# Nanobody mutations against a UPF0033 domain

The target is a UPF0033 domain-containing protein from Rhodospirillales.

Target sequence: MTRSAAYVPDFNVQEEPRIAVLDITTEKCPMTFVRTRLALDGLPPGGLLAVRLKGEEPLKNISRSARALGHTILSDVPQPDGSVVLTLRKKQETPAS

Starting nanobody, numbered sequentially: EVQLVESGGGLVQPGGSLRLSCAASGSTGVPFYMAWYRQAPGKGRELVAGIYIGIGPRYADSVKGRFTISRDNAKNTLYLQMNSLRPEDTAVYYCAFSYIDFSGGRVTRYWGQGTLVTVSS

Predicted structure:
């Protein structure tokens, strides 16, 4: 059983930090895309996901797709090995209006 | 292995100020969460302030408006500026940095050994 690292939207100050983790450095498009989307879909609103990825194309495509779905890019941090860690926050639920 | 060293604690009168520092060494990455905790005698450890990467700082209600958490982007150092100190702020203050462990699919958190702050006449 994988406990979701999903995060309560208003960040309870007393809780330990939680973040879901995905490494797709060995994947190629479209699987980079599919796996990232699946991970985000499994999060509650406001949940956090860290994705380790490699390559300019996955970075661009995943960033664009996440924004198009209403998610937030919190950071993208280059790593010494040429990978990037992309940190995402799943969109909060929005009222129908 | 990451090591955290706090400094800046001491004895100060009510209404005074202190600035705590937490220097990290041994890190090969950027923490996604950095925070200050405190533990008063006979009490549990409580979060004082924290910063998530890409998200602004969060504060415990008891310190809002008096304490400011910040980091030095060029150095791997976390700060806590404590103003208008009160006797109830007396505690050992600990810093904590949380890193993502992609191989284990989880978060690894490192703690400093603490620095004592005493607020007394």
């Amino acid at each position: 059983m994988t406990r979701s690292a999903a995060y309560v939207p208003d960040f309870n100050v007393q809780e330990e930090p939680r973040i879901a983790v995905l490494d797709i450095t060995t994947e190629k498009c479209p699987m980079t895309f599919v796996r990232t989307r699946l991970a985000l879909d499994g999060l509650p609103p406001g949940g956090l996901l860290a994705v380790r990825l490699k390559g300019e194309e996955p970075l661009k495509n995943i960033s664009r797709s996440a924004r198009a779905l209403g998610h937030t890019i919190l950071s993208d941090v280059p790593q010494p090995d040429g990978s990037v860690v992309l940190t995402l926050r799943k969109k909060q639920e929005t009222p129908a209006s | 292995e990451v090591q955290l060293v706090e400094s800046g604690g001491g004895l100060v009168q009510p209404g005074g100020s202190l600035r705590l520092s937490c220097a990290a060494s041994g890190s090969t990455g950027v923490p996604f969460y950095m925070a200050w905790y405190r533990q008063a005698p006979g009490k549990g450890r409580e979060l004082v302030a924290g910063i998530y990467i890409g998200i602004g700082p969060r504060y415990a209600d008891s310190v809002k408006g008096r304490f400011t958490i910040s980091r030095d982007n060029a150095k791997n150092t976390l700060y806590l500026q404590m103003n208008s100190l009160r006797p109830e702020d007396t505690a050992v203050y600990y810093c904590a940095f949380s890193y993502i462990d992609f191989s284990g699919g989880r978060v690894t958190r490192y703690w400093g050994q603490g620095t004592l702050v005493t607020v007394s006449s």

All structures and outcomes here are computed predictions of the interface, not measurements.

## F102M, G105Y

Problem: Binder Phe102 in CDR3 rests on target strand residues Val21, Leu22, Ala50, Val51, Arg52 and Val85, while binder Gly105 grazes target Val21. How do methionine and tyrosine fare?

Solution: Predicted affinity decreases, so the start remains the incumbent. No reliable pose emerges to show which mutation is responsible.

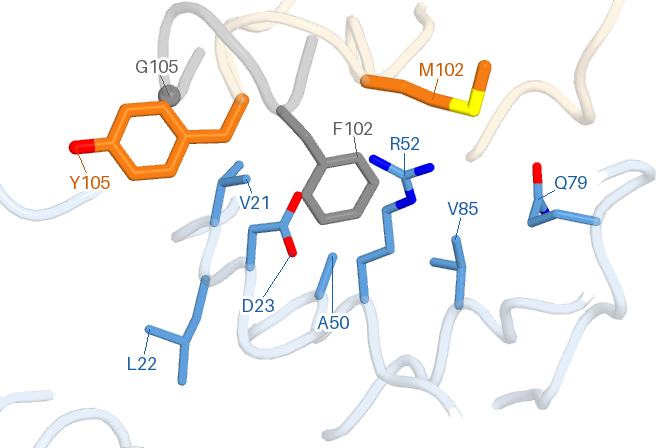
F102M and G105Y overlaid on the earlier pose near target Val21 and Arg52, with old side chains gray, new ones orange and target residues blue. Throughout, dashed lines are the polar contacts of just the one model drawn; the text goes by what most predictions agree on, which may be fewer bonds.

## Y59F, F102G

Problem: Binder Tyr59 in CDR2 brushes target Val13. What if it loses its hydroxyl while Phe102 loses its whole side chain?

Solution: Predicted affinity is about level, and the incumbent stays. Phe59 makes no lasting contact, and Gly102's backbone hydrogen-bonds to target Asp23. The pose is different, so the ring may still matter in the original arrangement.

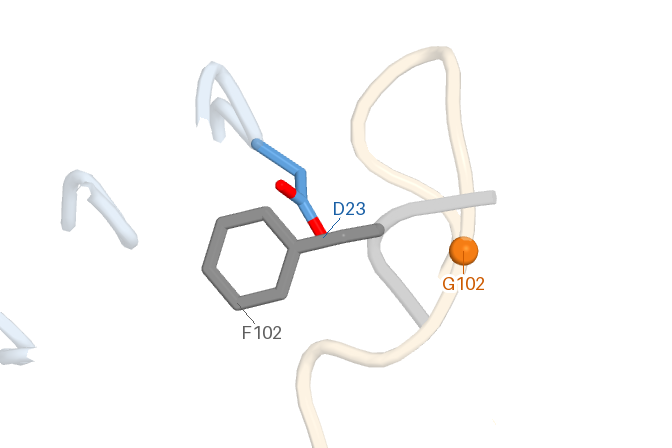
F102G near target Asp23, with the old binder overlaid on the new pose.

## Y33F, Y59I

Problem: Binder Tyr33 in CDR1 lies against target Pro17, and Tyr59 skims target Val13. Do their hydroxyls matter?

Solution: The score hardly moves, and neither mutation is kept. In a shifted pose, Ile59 sits clear of the target while Phe33 still meets Pro17, suggesting that the ring suffices for this contact.

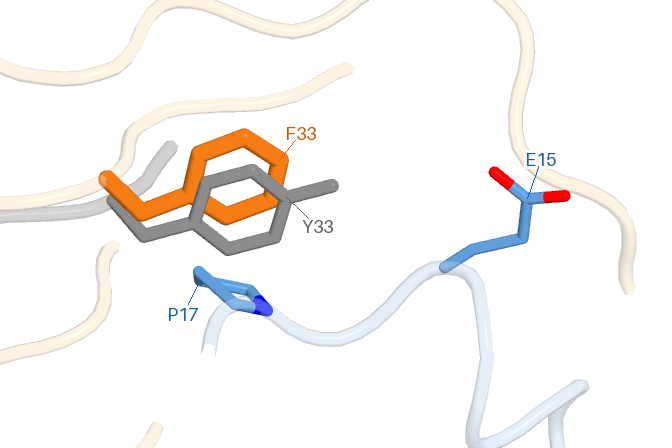
Y33F beside target Glu15 and Pro17.

## F32V, Y52M, G54F, R109F

Problem: Binder Phe32 contacts target Pro17 and Ile19, and binder Tyr52 contacts target Phe11, Pro17 and Leu48. Gly54 grazes target Leu74, and Arg109 forms a salt bridge with target Glu16. Can all four be replaced?

Solution: The design is far inferior by the score and has no dependable pose. Losing two rings and a charge pair is a plausible cause, but the effects cannot be separated.

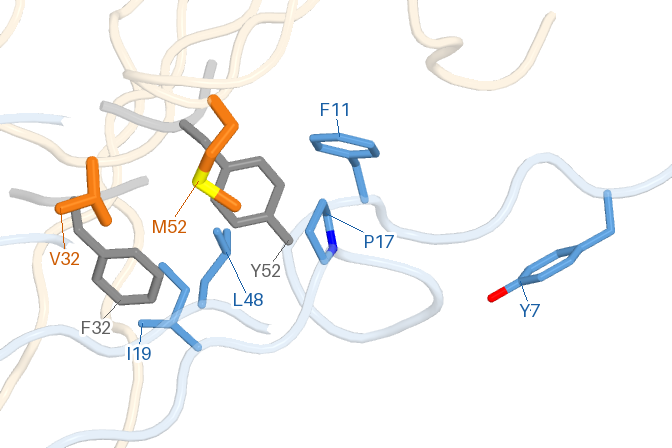
Y52M and F32V near target Phe11, Pro17, Ile19 and Leu48.

## P31V, F32I, R58Y, G105S

Problem: Binder Pro31 has no regular contact, whereas Phe32 meets target Pro17 and Ile19, Arg58 meets target Phe11, and Gly105 skims target Val21. What follows from changing them together?

Solution: Predicted affinity decreases, and the incumbent holds. The pose is too uncertain to explain why, though isoleucine may replace Phe32's broad face poorly.

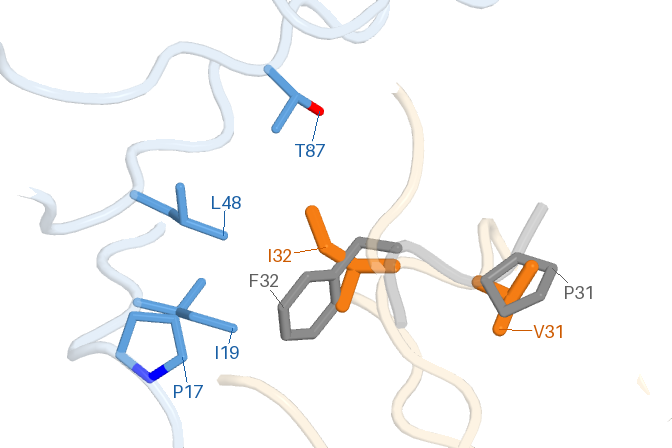
F32I and P31V near target Pro17, Ile19 and Leu48.

## G29D, P31I

Problem: Binder Gly29 and Pro31 in CDR1 make no steady contact with the target. What do aspartate and isoleucine do here?

Solution: Predicted affinity increases, making this the incumbent. Neither new residue engages the target, but binder Val30, Phe32 and Leu47 gain target Val85, Leu48 and Gln14 respectively, while binder Ile100 loses target Ile19. Replacing a flexible glycine and a rigid proline may reshape the loop and reposition its neighbours.

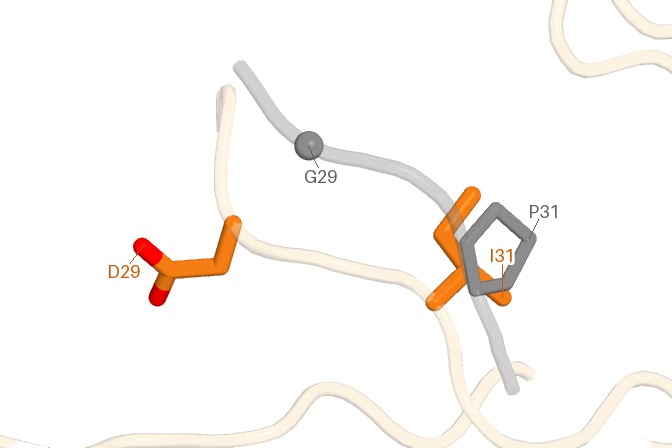
G29D and P31I, with no target residue close enough to draw.

## M34A

Problem: Binder Met34 in CDR1 has no lasting target contact. Does shortening it matter?

Solution: Predicted affinity is essentially unchanged, and the mutation is not kept. Ala34 also makes no contact, so the interface seems not to need the longer chain.

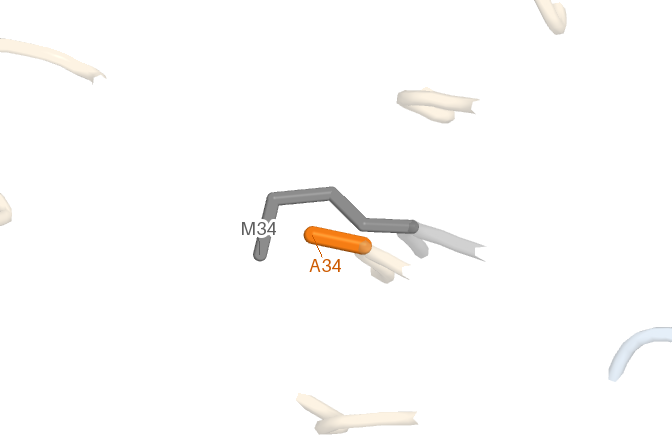
M34A, with no target residue within drawing range.

## Y59I

Problem: Binder Tyr59 only brushes target Val13. How does isoleucine fare on its own?

Solution: The design scores about the same as the incumbent, which stays. The faint contact disappears and apparently contributed little.

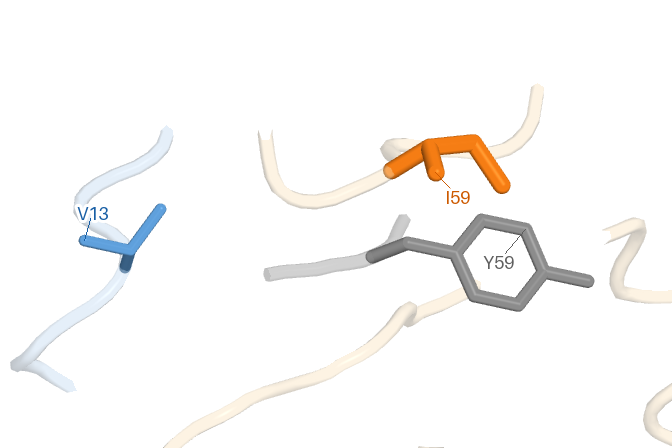
Y59I near target Val13.

## G54P, I55M, D101K, R109N

Problem: Binder Gly54 grazes target Leu74, and binder Ile55 packs against it. In CDR3, Asp101 skims target Val21 and Arg109 pairs with target Glu16. What happens when all four change?

Solution: Predicted affinity decreases sharply, and the design is dropped. In a shifted pose, Pro54 meets target Leu74 and Met55 meets target Leu48, but Lys101 and Asn109 hold no contact. Binder Val30 and Phe32 also lose contacts. Those losses and the missing salt bridge probably outweigh the gains, which include a hydrogen bond from binder Tyr52 to target Arg18's backbone.

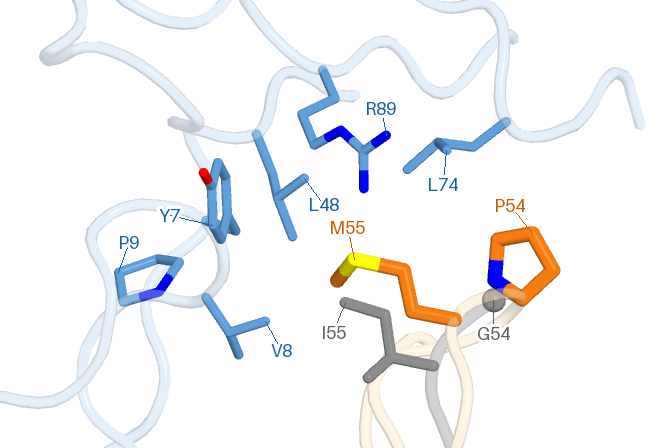
I55M and G54P near target Leu48 and Leu74.

## Y33H, M34A, G104A, G105L

Problem: Binder Tyr33 rests on target Pro17, Gly105 grazes target Val21, and Met34 and Gly104 have no regular contact. How does this combination fare?

Solution: It is superior by the score and becomes the incumbent. The contacts do not explain why: the pose shifts, His33 leaves Pro17, Leu105 only skims target Val21 and Asp23, and both alanines stay clear. Binder Leu47 and Tyr52 also lose target Val13 and Phe11. Replacing two glycines might steady CDR3, but only M34A has been tried alone, and it was neutral.

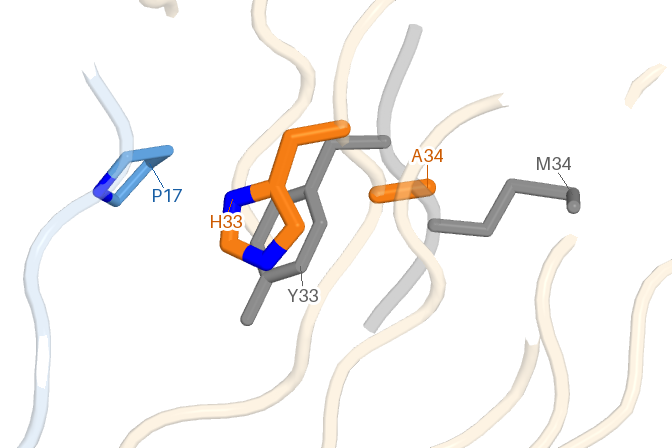
Y33H and M34A near target Pro17.

## F102L

Problem: Binder Phe102 now spans target Val21 to Asp23, Ala50 to Arg52, and Val85. Can leucine do the same job?

Solution: Predicted affinity decreases greatly, so phenylalanine stays. Leu102 reaches only target Arg52, Gln79 and Val85. Binder Leu105 settles onto target Val21, but binder Phe32 loses target Pro17. This pose seems to need a broad, flat ring across the strands; the tolerated glycine came with a different pose.

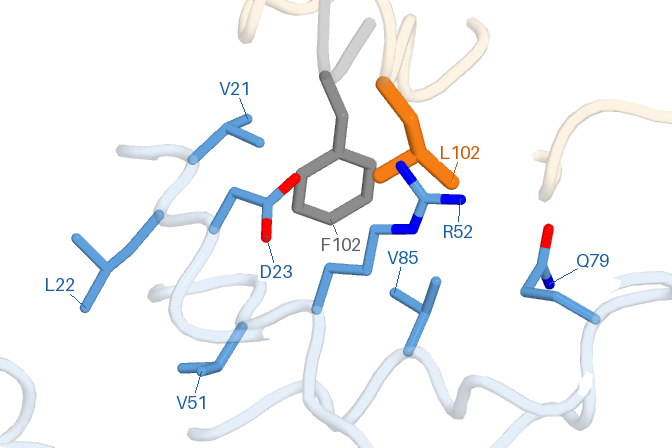
F102L among target Val21, Arg52, Gln79 and Val85.

## F32Y, H33Y

Problem: Binder Phe32 contacts target Pro17, Ile19 and Leu48, while His33 has no steady partner. What do two tyrosines bring?

Solution: The design is inferior by the score and is set aside. The pose shifts, and both tyrosines meet target Glu16. Tyr32 hydrogen-bonds to Glu16 and the Pro17 backbone, and binder Ser98 also bonds to Glu16. Tyr32 keeps Ile19 but loses Leu48, so the polar gains may not repay the lost hydrophobic packing.

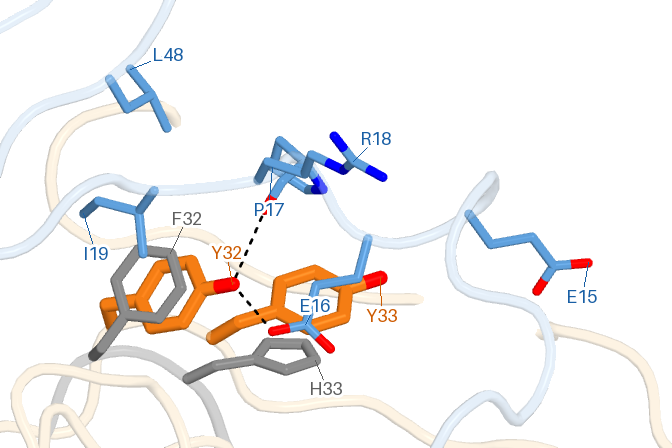
F32Y and H33Y near target Glu16, Pro17, Ile19 and Leu48.

## I53E, Y110S

Problem: Binder Ile53 in CDR2 packs against target Ser75 and Thr87, while Tyr110 has no regular contact. How do glutamate and serine compare?

Solution: Predicted affinity decreases, leaving the incumbent in place. Glu53 only brushes target Leu74 and Ser75, and Ser110 stays clear. The pose shifts: binder Leu47 and Tyr52 gain contacts while Val30, Phe32 and Ile100 lose some. A charge may suit this uncharged patch poorly, though Y110S could contribute.

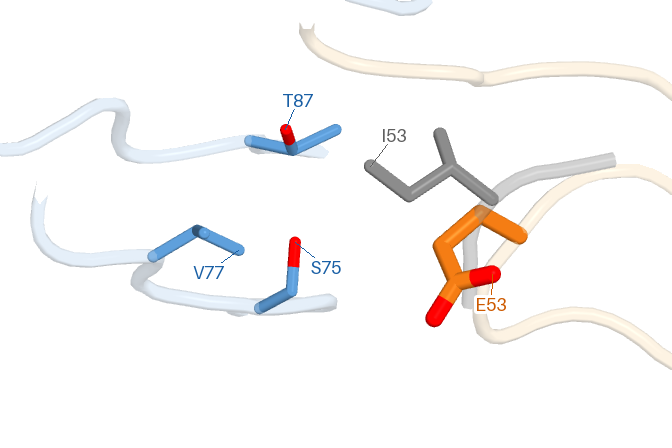
I53E near target Ser75, Val77 and Thr87.

## F32I, L105R, T108P, R109Y

Problem: Binder Phe32 covers target Pro17, Ile19 and Leu48, and Leu105 skims target Val21 and Asp23. Thr108 has no partner, and Arg109 pairs with target Glu16. What does replacing them do?

Solution: A large decrease in predicted affinity rules the design out. In a shifted pose, Ile32 keeps only Ile19, Arg105 and Pro108 make glancing contacts, and Tyr109 lies on target Asn12 and Pro17. Reduced packing and the lost salt bridge are the likely costs.

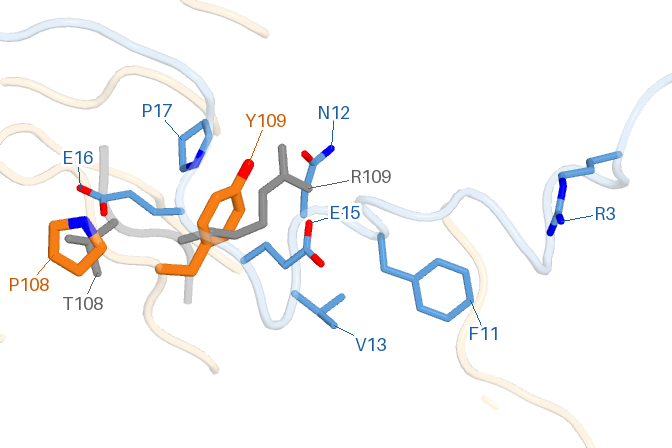
R109Y and T108P near target Asn12, Glu16 and Pro17.

## I100V, F102A

Problem: Binder Ile100 contacts target Val21 and Ala50, beside the patch under Phe102. Can both side chains shrink?

Solution: The design is far inferior by the score, and the incumbent stands. No trustworthy pose forms, perhaps because too little hydrophobic surface remains to anchor CDR3.

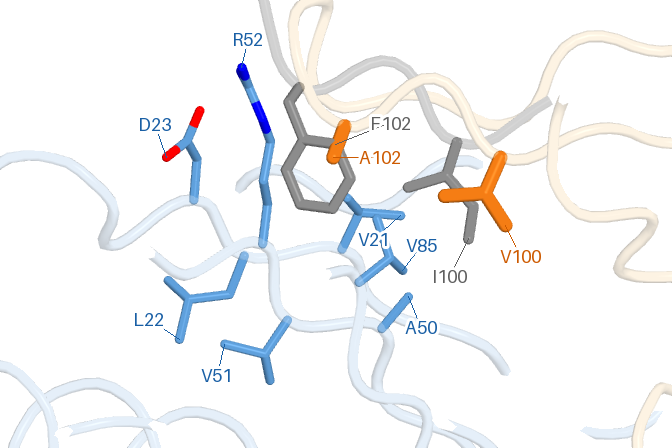
F102A and I100V near target Val21, Ala50, Arg52 and Val85.

## Y52T

Problem: Binder Tyr52 in CDR2 now contacts only target Pro17. What does threonine do in its place?

Solution: Predicted affinity increases, and the mutation is kept. Thr52 retains Pro17 as the pose shifts, binder His33 packs against target Glu16, and binder Ser98 hydrogen-bonds to Glu16. The smaller side chain may let this target loop settle closer.

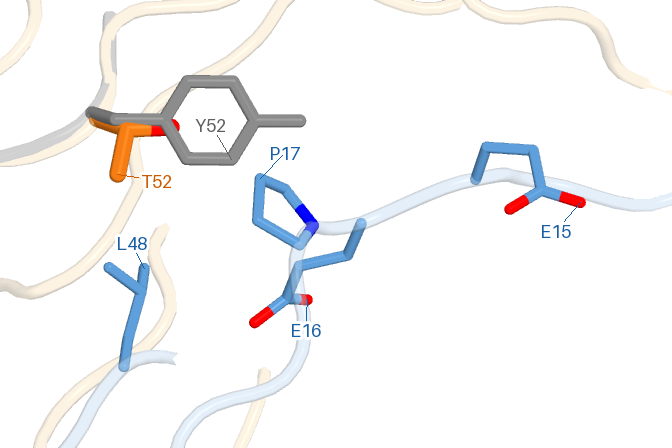
Y52T near target Glu16, Pro17 and Leu48.

## What the target wants

The best design carries G29D, P31I, Y33H, M34A, Y52T, G104A and G105L. It is far superior to the start by the score, and its interface is confidently predicted.

Final sequence: EVQLVESGGGLVQPGGSLRLSCAASGSTDVIFHAAWYRQAPGKGRELVAGITIGIGPRYADSVKGRFTISRDNAKNTLYLQMNSLRPEDTAVYYCAFSYIDFSALRVTRYWGQGTLVTVSS

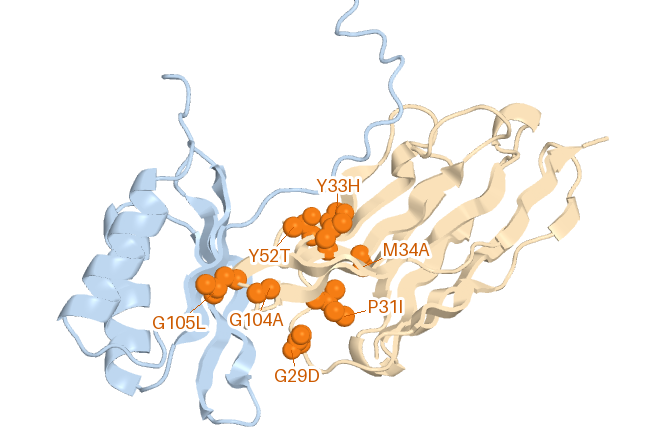
The final complex, with the target pale blue, the binder pale orange and side chains that differ from the start as orange spheres.

The predictions favor hydrophobic cover of the target's strands, led by binder Phe102 over target Val21 to Asp23, Ala50 to Arg52, and Val85. Binder Ile100 adds packing on target Val21 and Ala50, Val30 on target Val77 and Val85, Ile53 on target Ser75, and Ile55 on target Leu48 and Leu74.

At the target's Glu16 to Ile19 loop, they favor binder Phe32 bridging to target Leu48 and a compact Thr52 against target Pro17. Binder His33, Ser98 and positively charged Arg109 surround target Glu16. Binder positions 34 and 59 tolerate the changes tried.

The predictions most clearly disfavor leucine at binder position 102. They also caution against replacing Phe32 or Arg109, or putting glutamate at position 53, although those mutations were only tried alongside others.